Designing a Nanobody Against CcgAII

The target is the CcgAII protein of Enterobacteriaceae: MSDTVLDNNLRTQFNDISKRIMPMCGLIYELYQQRFSVEIDSVIDALPIAEREFALELARNEFDYLSLSERETQIQDFREDGLCSHGLDPDCCPCGCGM

The starting nanobody, numbered sequentially along its chain like the target, is: EVQLVESGGGLVQAGDSLRLSCTASGRTLSGEFVAWFRQAPGKEREFVSVIKASRGYTDYADSVRGRFSISADSAKNTVYLQMNSLKPEDTAVYYCAVAKYSAQLVTQPDSPEDHWGQGTQVTVSS

Predicted starting complex, target first:
């Protein structure tokens, strides 16, 4: 597969994932970053090793991908502000994080 | 010390436009989330719009989508809210706020890490 075809296929796939996830996150941009990046990890893990660096760079530069450690830092910052891992008040989180 | 100053409010007629400004000192806005909120008398403060200029990200409350536009001038460390087709229902004090994360603005707008302006009054007469 040529690099141009790989690039277009990956960009299309990442864009489709982003468009599906963004509306589900309401106004919490960090929730988009968390959910998108988890799915991107799965996509990258399924790629040939030679393609992974390109895919990661594309996700970072065009889609605001965060690594696992970056996501953990973000969740820690939420915890310090009294927010759940979804960036919400734990008592009001639809996922029941305060329960 | 971080300070946010809102300006551009006033008394206008329904259908008119206004442009609000939020200028910061002590903190660079382009890498942060900056949001406009409004509060009408007797009502809770509500989200209006948000921007993260460094990422080209904007969003709007459904009640203003298509009528309001948020933008930034990083050189002036200023965020703007262009309000078109104003309605009496838009009457409120408008506040800007800045935070590292959008979650801090949307979920806990009174968080100690949030920085708020003093507000600017917008009044739309019928």
């Amino acid at each position: 597969m040529s690099d141009t075809v790989l690039d277009n296929n990956l960009r299309t796939q990442f864009n489709d994932i982003s468009k599906r996830i963004m509306p589900m996150c309401g106004l919490i941009y960090e929730l988009y970053q968390q959910r998108f990046s988890v799915e991107i990890d799965s996509v990258i893990d399924a790629l040939p090793i030679a393609e992974r660096e390109f895919a990661l760079e594309l996700a970072r530069n065009e889609f605001d991908y965060l690594s696992l450690s970056e996501r953990e830092t973000q969740i820690q910052d939420f915890r310090e502000d009294g927010l759940c891992s979804h960036g919400l008040d734990p008592d009001c989180c639809p996922c029941g994080c305060g329960m | 010390e971080v300070q946010l100053v809102e300006s551009g409010g006033g008394l206008v007629q329904a259908g008119d436009s206004l442009r609000l400004s939020c200028t910061a000192s002590g903190r660079t806005l382009s890498g942060e989330f900056v949001a406009w909120f409004r509060q009408a008398p007797g009502k809770e403060r509500e989200f209006v719009s948000v921007i993260k200029a460094s990422r080209g990200y904007t969003d709007y409350a459904d009640s203003v989508r298509g009528r309001f536009s948020i933008s930034a001038d990083s050189a002036k460390n200023t965020v703007y809210l262009q309000m078109n087709s104003l309605k009496p229902e838009d009457t409120a004090v408008y506040y800007c706020a800045v935070a590292k994360y959008s979650a801090q603005l949307v979920t806990q707008p009174d968080s100690p890490e949030d920085h708020w302006g003093q507000g600017t009054q917008v009044t739309v007469s019928s």

Every structure and binding outcome here comes from prediction, and nothing has been measured.

What happens if we begin with E113Y? In the nanobody's CDR3 loop, E113 lies near the target's D81, one negative charge beside another. The modelled interface deteriorates sharply, and we keep the starting design as the running best. The variant cannot be placed reliably on the target, so we have no new contacts to read. Removing a repulsion is evidently not enough, and the reason remains open.

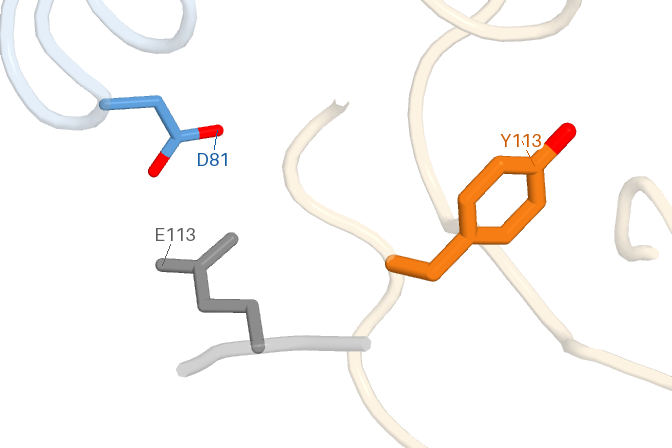
E113Y near the target's D81, with the variant laid onto the earlier design's pose, the old side chain in gray, the new one in orange and target residues in blue. Dashes in these pictures mark polar contacts in a single prediction; the text goes by what most predictions agree on, which may be fewer bonds.

How about S102G, also in CDR3? The serine hydrogen-bonds to the backbone of the target's L27 and Y29, and to E30 through both its side chain and its own backbone. This replacement is predicted to be severely damaging, and no dependable pose emerges. Glycine removes the hydroxyl and also makes the backbone more flexible, and this trial alone cannot separate those effects.

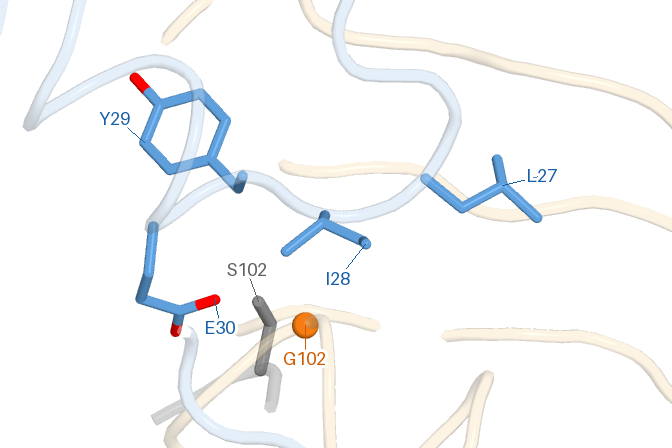
S102G with the target's L27, I28, Y29 and E30.

Moving to CDR2, what do you expect from D59N? The aspartate rests against the target's L27. Predicted affinity increases, and this variant becomes the running best. N59 still touches L27 and adds a hydrogen bond to the backbone of G26. Asparagine is about the size of aspartate but is neutral and can donate hydrogen bonds, which probably suits a spot between a leucine and an exposed stretch of backbone.

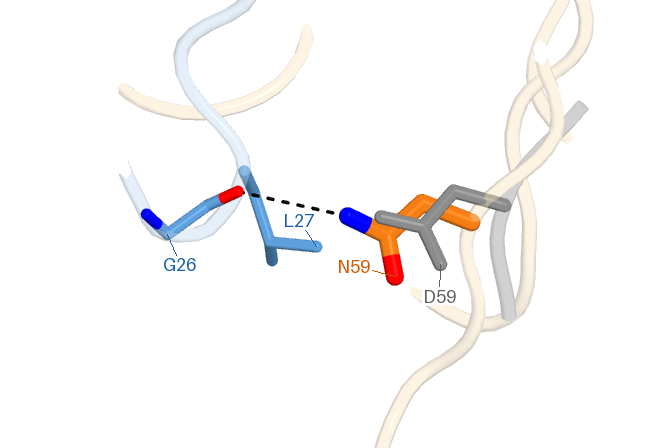
D59N with the target's G26 and L27.

What does an added hydroxyl do in F33Y? F33, in CDR1, lies against the target's Y29. The variant is inferior to the running best by the score. Y33 only grazes Y29 and E30. Elsewhere, the binder's R55 loses the target's F63, A103 loses I28, and S102 gives up its bond to the L27 backbone. The hydroxyl may not fit, nudging the neighboring loops out of place.

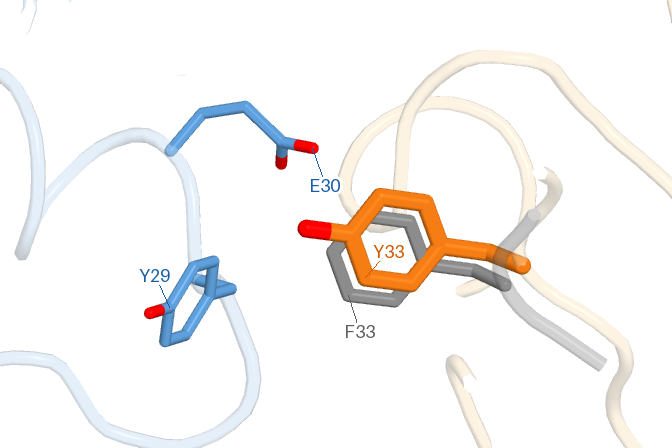
F33Y with the target's Y29 and E30.

Next, how does Q108R fare? This CDR3 glutamine touches the target's L83 and hydrogen-bonds to the backbone of D81. The modelled interface improves, so R108 joins N59 in the running best. The arginine keeps those contacts, reaches the backbone of G82 and forms a salt bridge with D89. A long, positive side chain plausibly suits this acidic patch, with its stem along the leucine and its tip donating hydrogen bonds.

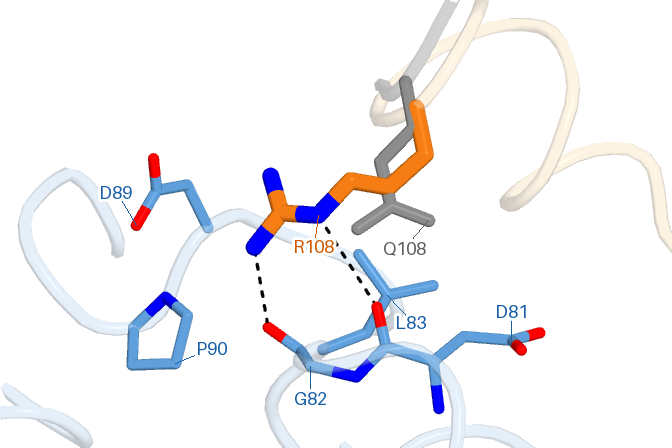
Q108R with the target's D81, G82, L83, D89 and P90.

And what of an arginine nearby, V106R? The CDR3 valine sits against the target's L27 and I28. Predicted affinity decreases, and the valine stays. R106 touches the same residues, but S102 loses its bond to the L27 backbone, while R108 loses both its bond to the D81 backbone and its salt bridge with D89. This hydrophobic patch offers the charge no partner, and the longer side chain probably disturbs the loop.

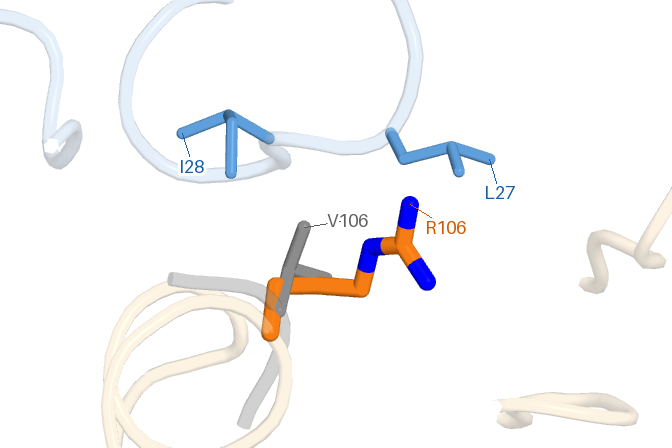
V106R with the target's L27 and I28.

What follows from a modest increase in size, A103V? This CDR3 alanine nestles among the target's I28, F78 and G87, and its backbone hydrogen-bonds to E30. The variant is far inferior by the score. Valine retains those contacts and even adds L83, but the binder's T107 loses hold of L83 and the G87 backbone, and S102 loses the L27 backbone. The likely lesson is that alanine already fills this space, so a branched side chain gains its contact by displacing its neighbors.

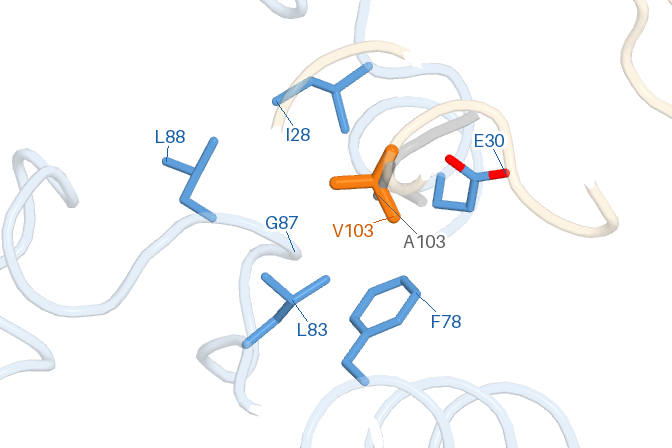
A103V with the target's I28, E30, F78, L83, G87 and L88.

Now consider D114N, in CDR3, where the aspartate has no consistent contact with the target. What would you guess? The replacement is predicted to be advantageous and is carried into the running best. N114 makes no lasting contact either, but the binder's S111 gains a hydrogen bond to the target's D81. The effect appears indirect: removing a negative charge may ease the approach to an acidic target, or let the loop settle differently.

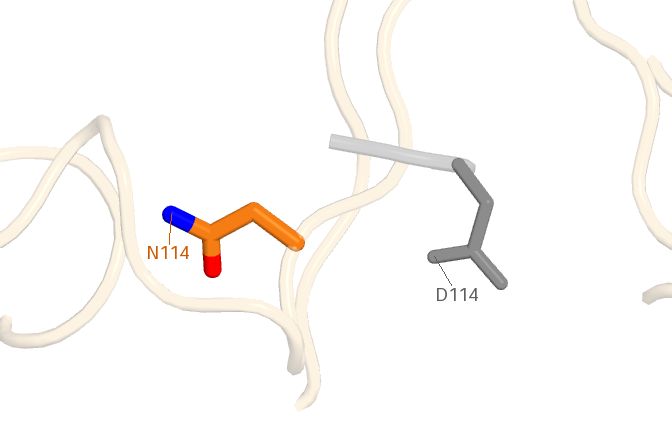
D114N, with the old binder laid onto the new pose and no target residue close enough to be drawn.

What does Y101S do? This CDR3 tyrosine lies against the target's E30, Q74, D77 and F78, and hydrogen-bonds to D77. The modelled interface deteriorates greatly. S101 makes only a hydrogen bond to E30. Although the binder's S102 now touches Y29, it loses its side-chain bond to E30, K100 loses its salt bridge with D77, and S111 lets go of D81. Serine has a hydroxyl too, but it presumably lacks the reach and broad surface that steady this part of the loop.

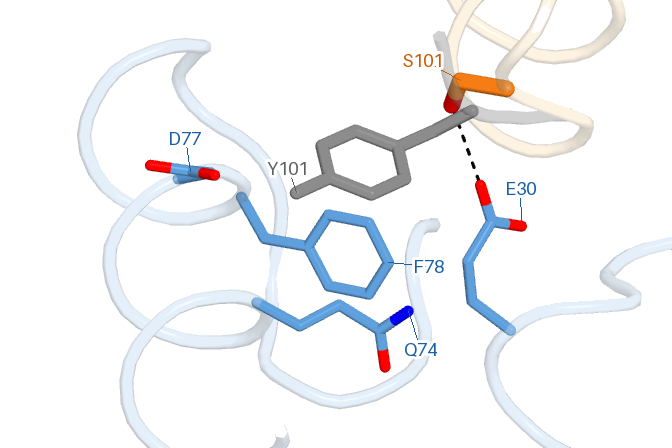
Y101S with the target's E30, Q74, D77 and F78.

Back at position 102, what do you make of S102A? The serine still bonds to the target's E30 and to the backbone of L27 and Y29. Alanine is predicted to be tolerated, with about the same result, so the running best is unchanged. Of the serine's bonds, A102 keeps only the one from its own backbone to E30, while the binder's T107 gains contact with G87. The hydroxyl thus seems dispensable. Glycine, tried in the starting design, more likely suffered from excess flexibility or from having no side chain at all.

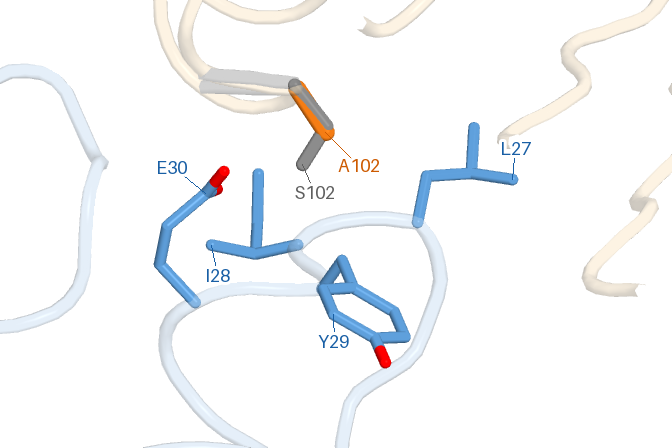
S102A with the target's L27, I28, Y29 and E30.

In CDR2, how does Y57I turn out? The tyrosine leans on the target's M22 and Y29. Predicted affinity decreases, and the replacement is dropped. Isoleucine touches Y29 but no longer M22. The binder's K52 also loses its salt bridge with D64, and R55 its hydrogen bonds to Y29 and Y32. The long, flat ring probably both spans the target surface and supports its CDR2 neighbors, which a shorter, branched side chain does less well.

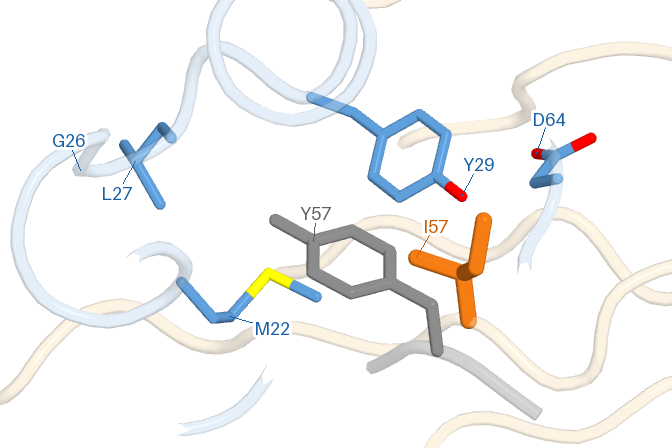
Y57I with the target's M22, G26, L27, Y29 and D64.

What is the effect of T107N? This CDR3 threonine touches the target's L83 and L88 and hydrogen-bonds to the backbone of G87. The modelled interface holds roughly level, and the running best keeps threonine. N107 preserves the bond to G87 but leaves the leucines, while the binder's R108 gains contact with D81. The hydrogen bond may matter more here than the hydrophobic contact.

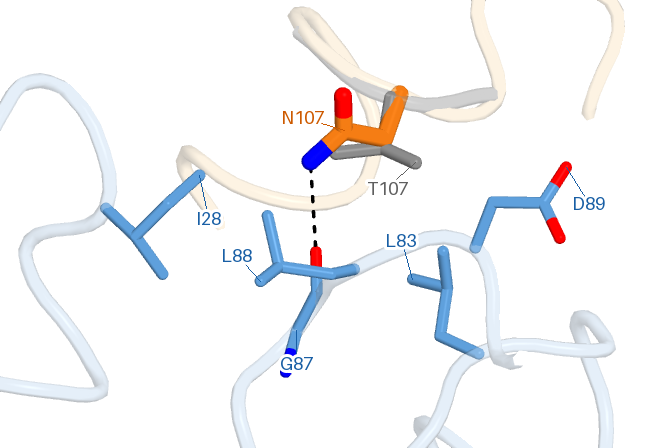
T107N with the target's I28, L83, G87, L88 and D89.

Returning to the tyrosine that lies on the target's E30, Q74, D77 and F78, where does Y101T take us? It is predicted to be highly damaging. T101 touches only E30. The binder's K100 loses its salt bridge with D77, Q104 and S111 lose their bonds to D81, and E113 ends up near the like charge of D81. Serine and threonine tell the same story, suggesting that a small hydroxyl-bearing residue cannot stand in for the large aromatic one.

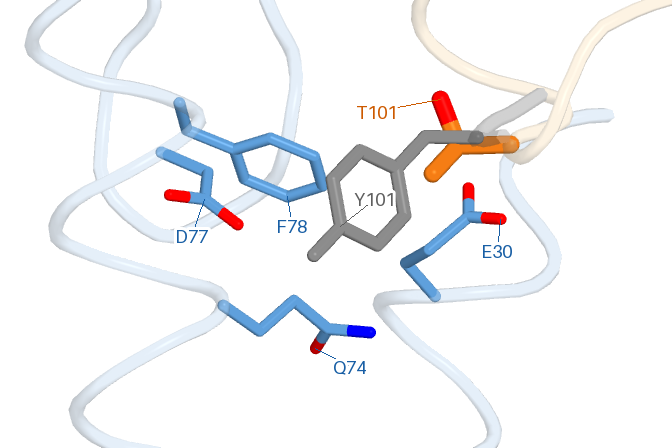
Y101T with the target's E30, Q74, D77 and F78.

How does S111H compare? In the running best, this CDR3 serine hydrogen-bonds to the target's D81. The variant is inferior by the score and is set aside. Histidine keeps the bond and also presses against D81, so the contacts do not explain the decline. More contact, we see again, need not mean a better prediction.

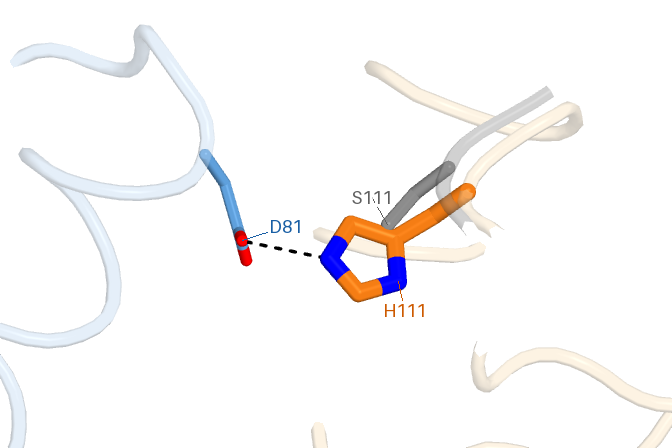
S111H with the target's D81.

What about T107S, which takes a methyl group from the threonine that touches the target's L83 and L88 and bonds to the G87 backbone? Predicted affinity is essentially unchanged, and threonine remains. S107 keeps the hydrogen bond and L88 but loses L83. Threonine, asparagine and serine all make that bond and fare alike, which is consistent with its being this position's main job.

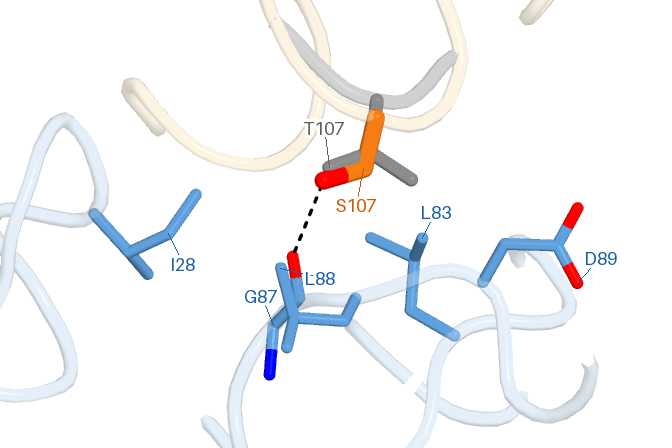
T107S with the target's I28, L83, G87, L88 and D89.

What would you expect of Q104Y? This CDR3 glutamine hydrogen-bonds to the target's D81. The replacement is predicted to be tolerated, without displacing the running best. Tyrosine keeps the bond and lays its ring against F78, D81 and L83, but the binder's S111 loses its own bond to D81. There seems to be room for a ring, with the gain and the loss perhaps cancelling.

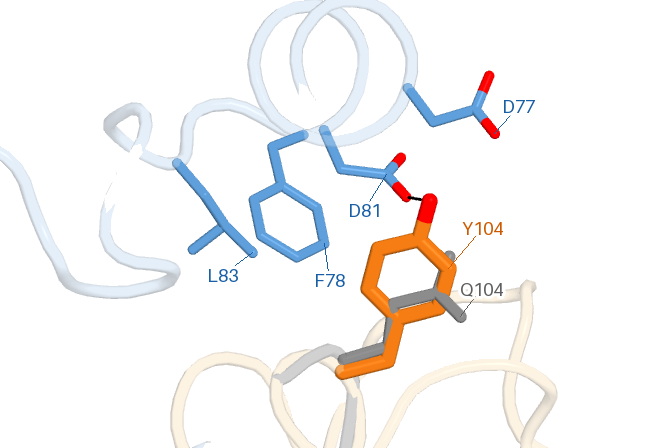
Q104Y with the target's D77, F78, D81 and L83.

The best design overall carries D59N, Q108R and D114N. It is far superior to the start by the score, and its interface is predicted with confidence, although the salt bridge from R108 to the target's D89 does not persist in the final model.

Its sequence is: EVQLVESGGGLVQAGDSLRLSCTASGRTLSGEFVAWFRQAPGKEREFVSVIKASRGYTNYADSVRGRFSISADSAKNTVYLQMNSLKPEDTAVYYCAVAKYSAQLVTRPDSPENHWGQGTQVTVSS

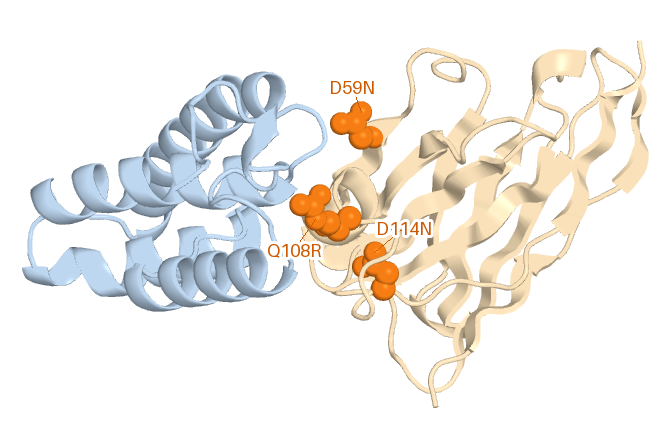
The whole final complex, with the target in pale blue, the binder in pale orange and the side chains that differ from the start as orange spheres.

So what does CcgAII want from a binder? The predictions favor a CDR3 built around a large aromatic residue at 101, lying on the target's E30, Q74, D77 and F78, with K100 paired to D77. They favor serine or alanine at 102, a side chain as small as alanine at 103, and a compact hydrophobic residue at 106 against L27 and I28. Position 107 accepts small polar residues that bond to the G87 backbone, 104 takes glutamine or tyrosine beside D81, and 111 prefers serine to histidine. Outside CDR3, the binder's F33 and Y57 cover the target's Y29, F47 rests on L27, and K52 and R55 meet D64.

The predictions also favor a less negative binder, with asparagine at 59 and 114 and arginine at 108, but the position matters: arginine at 106 and tyrosine in place of E113 both lower predicted affinity. The other things to avoid are glycine at 102, added bulk at 33 or 103, and giving up the aromatic ring at 57 or 101.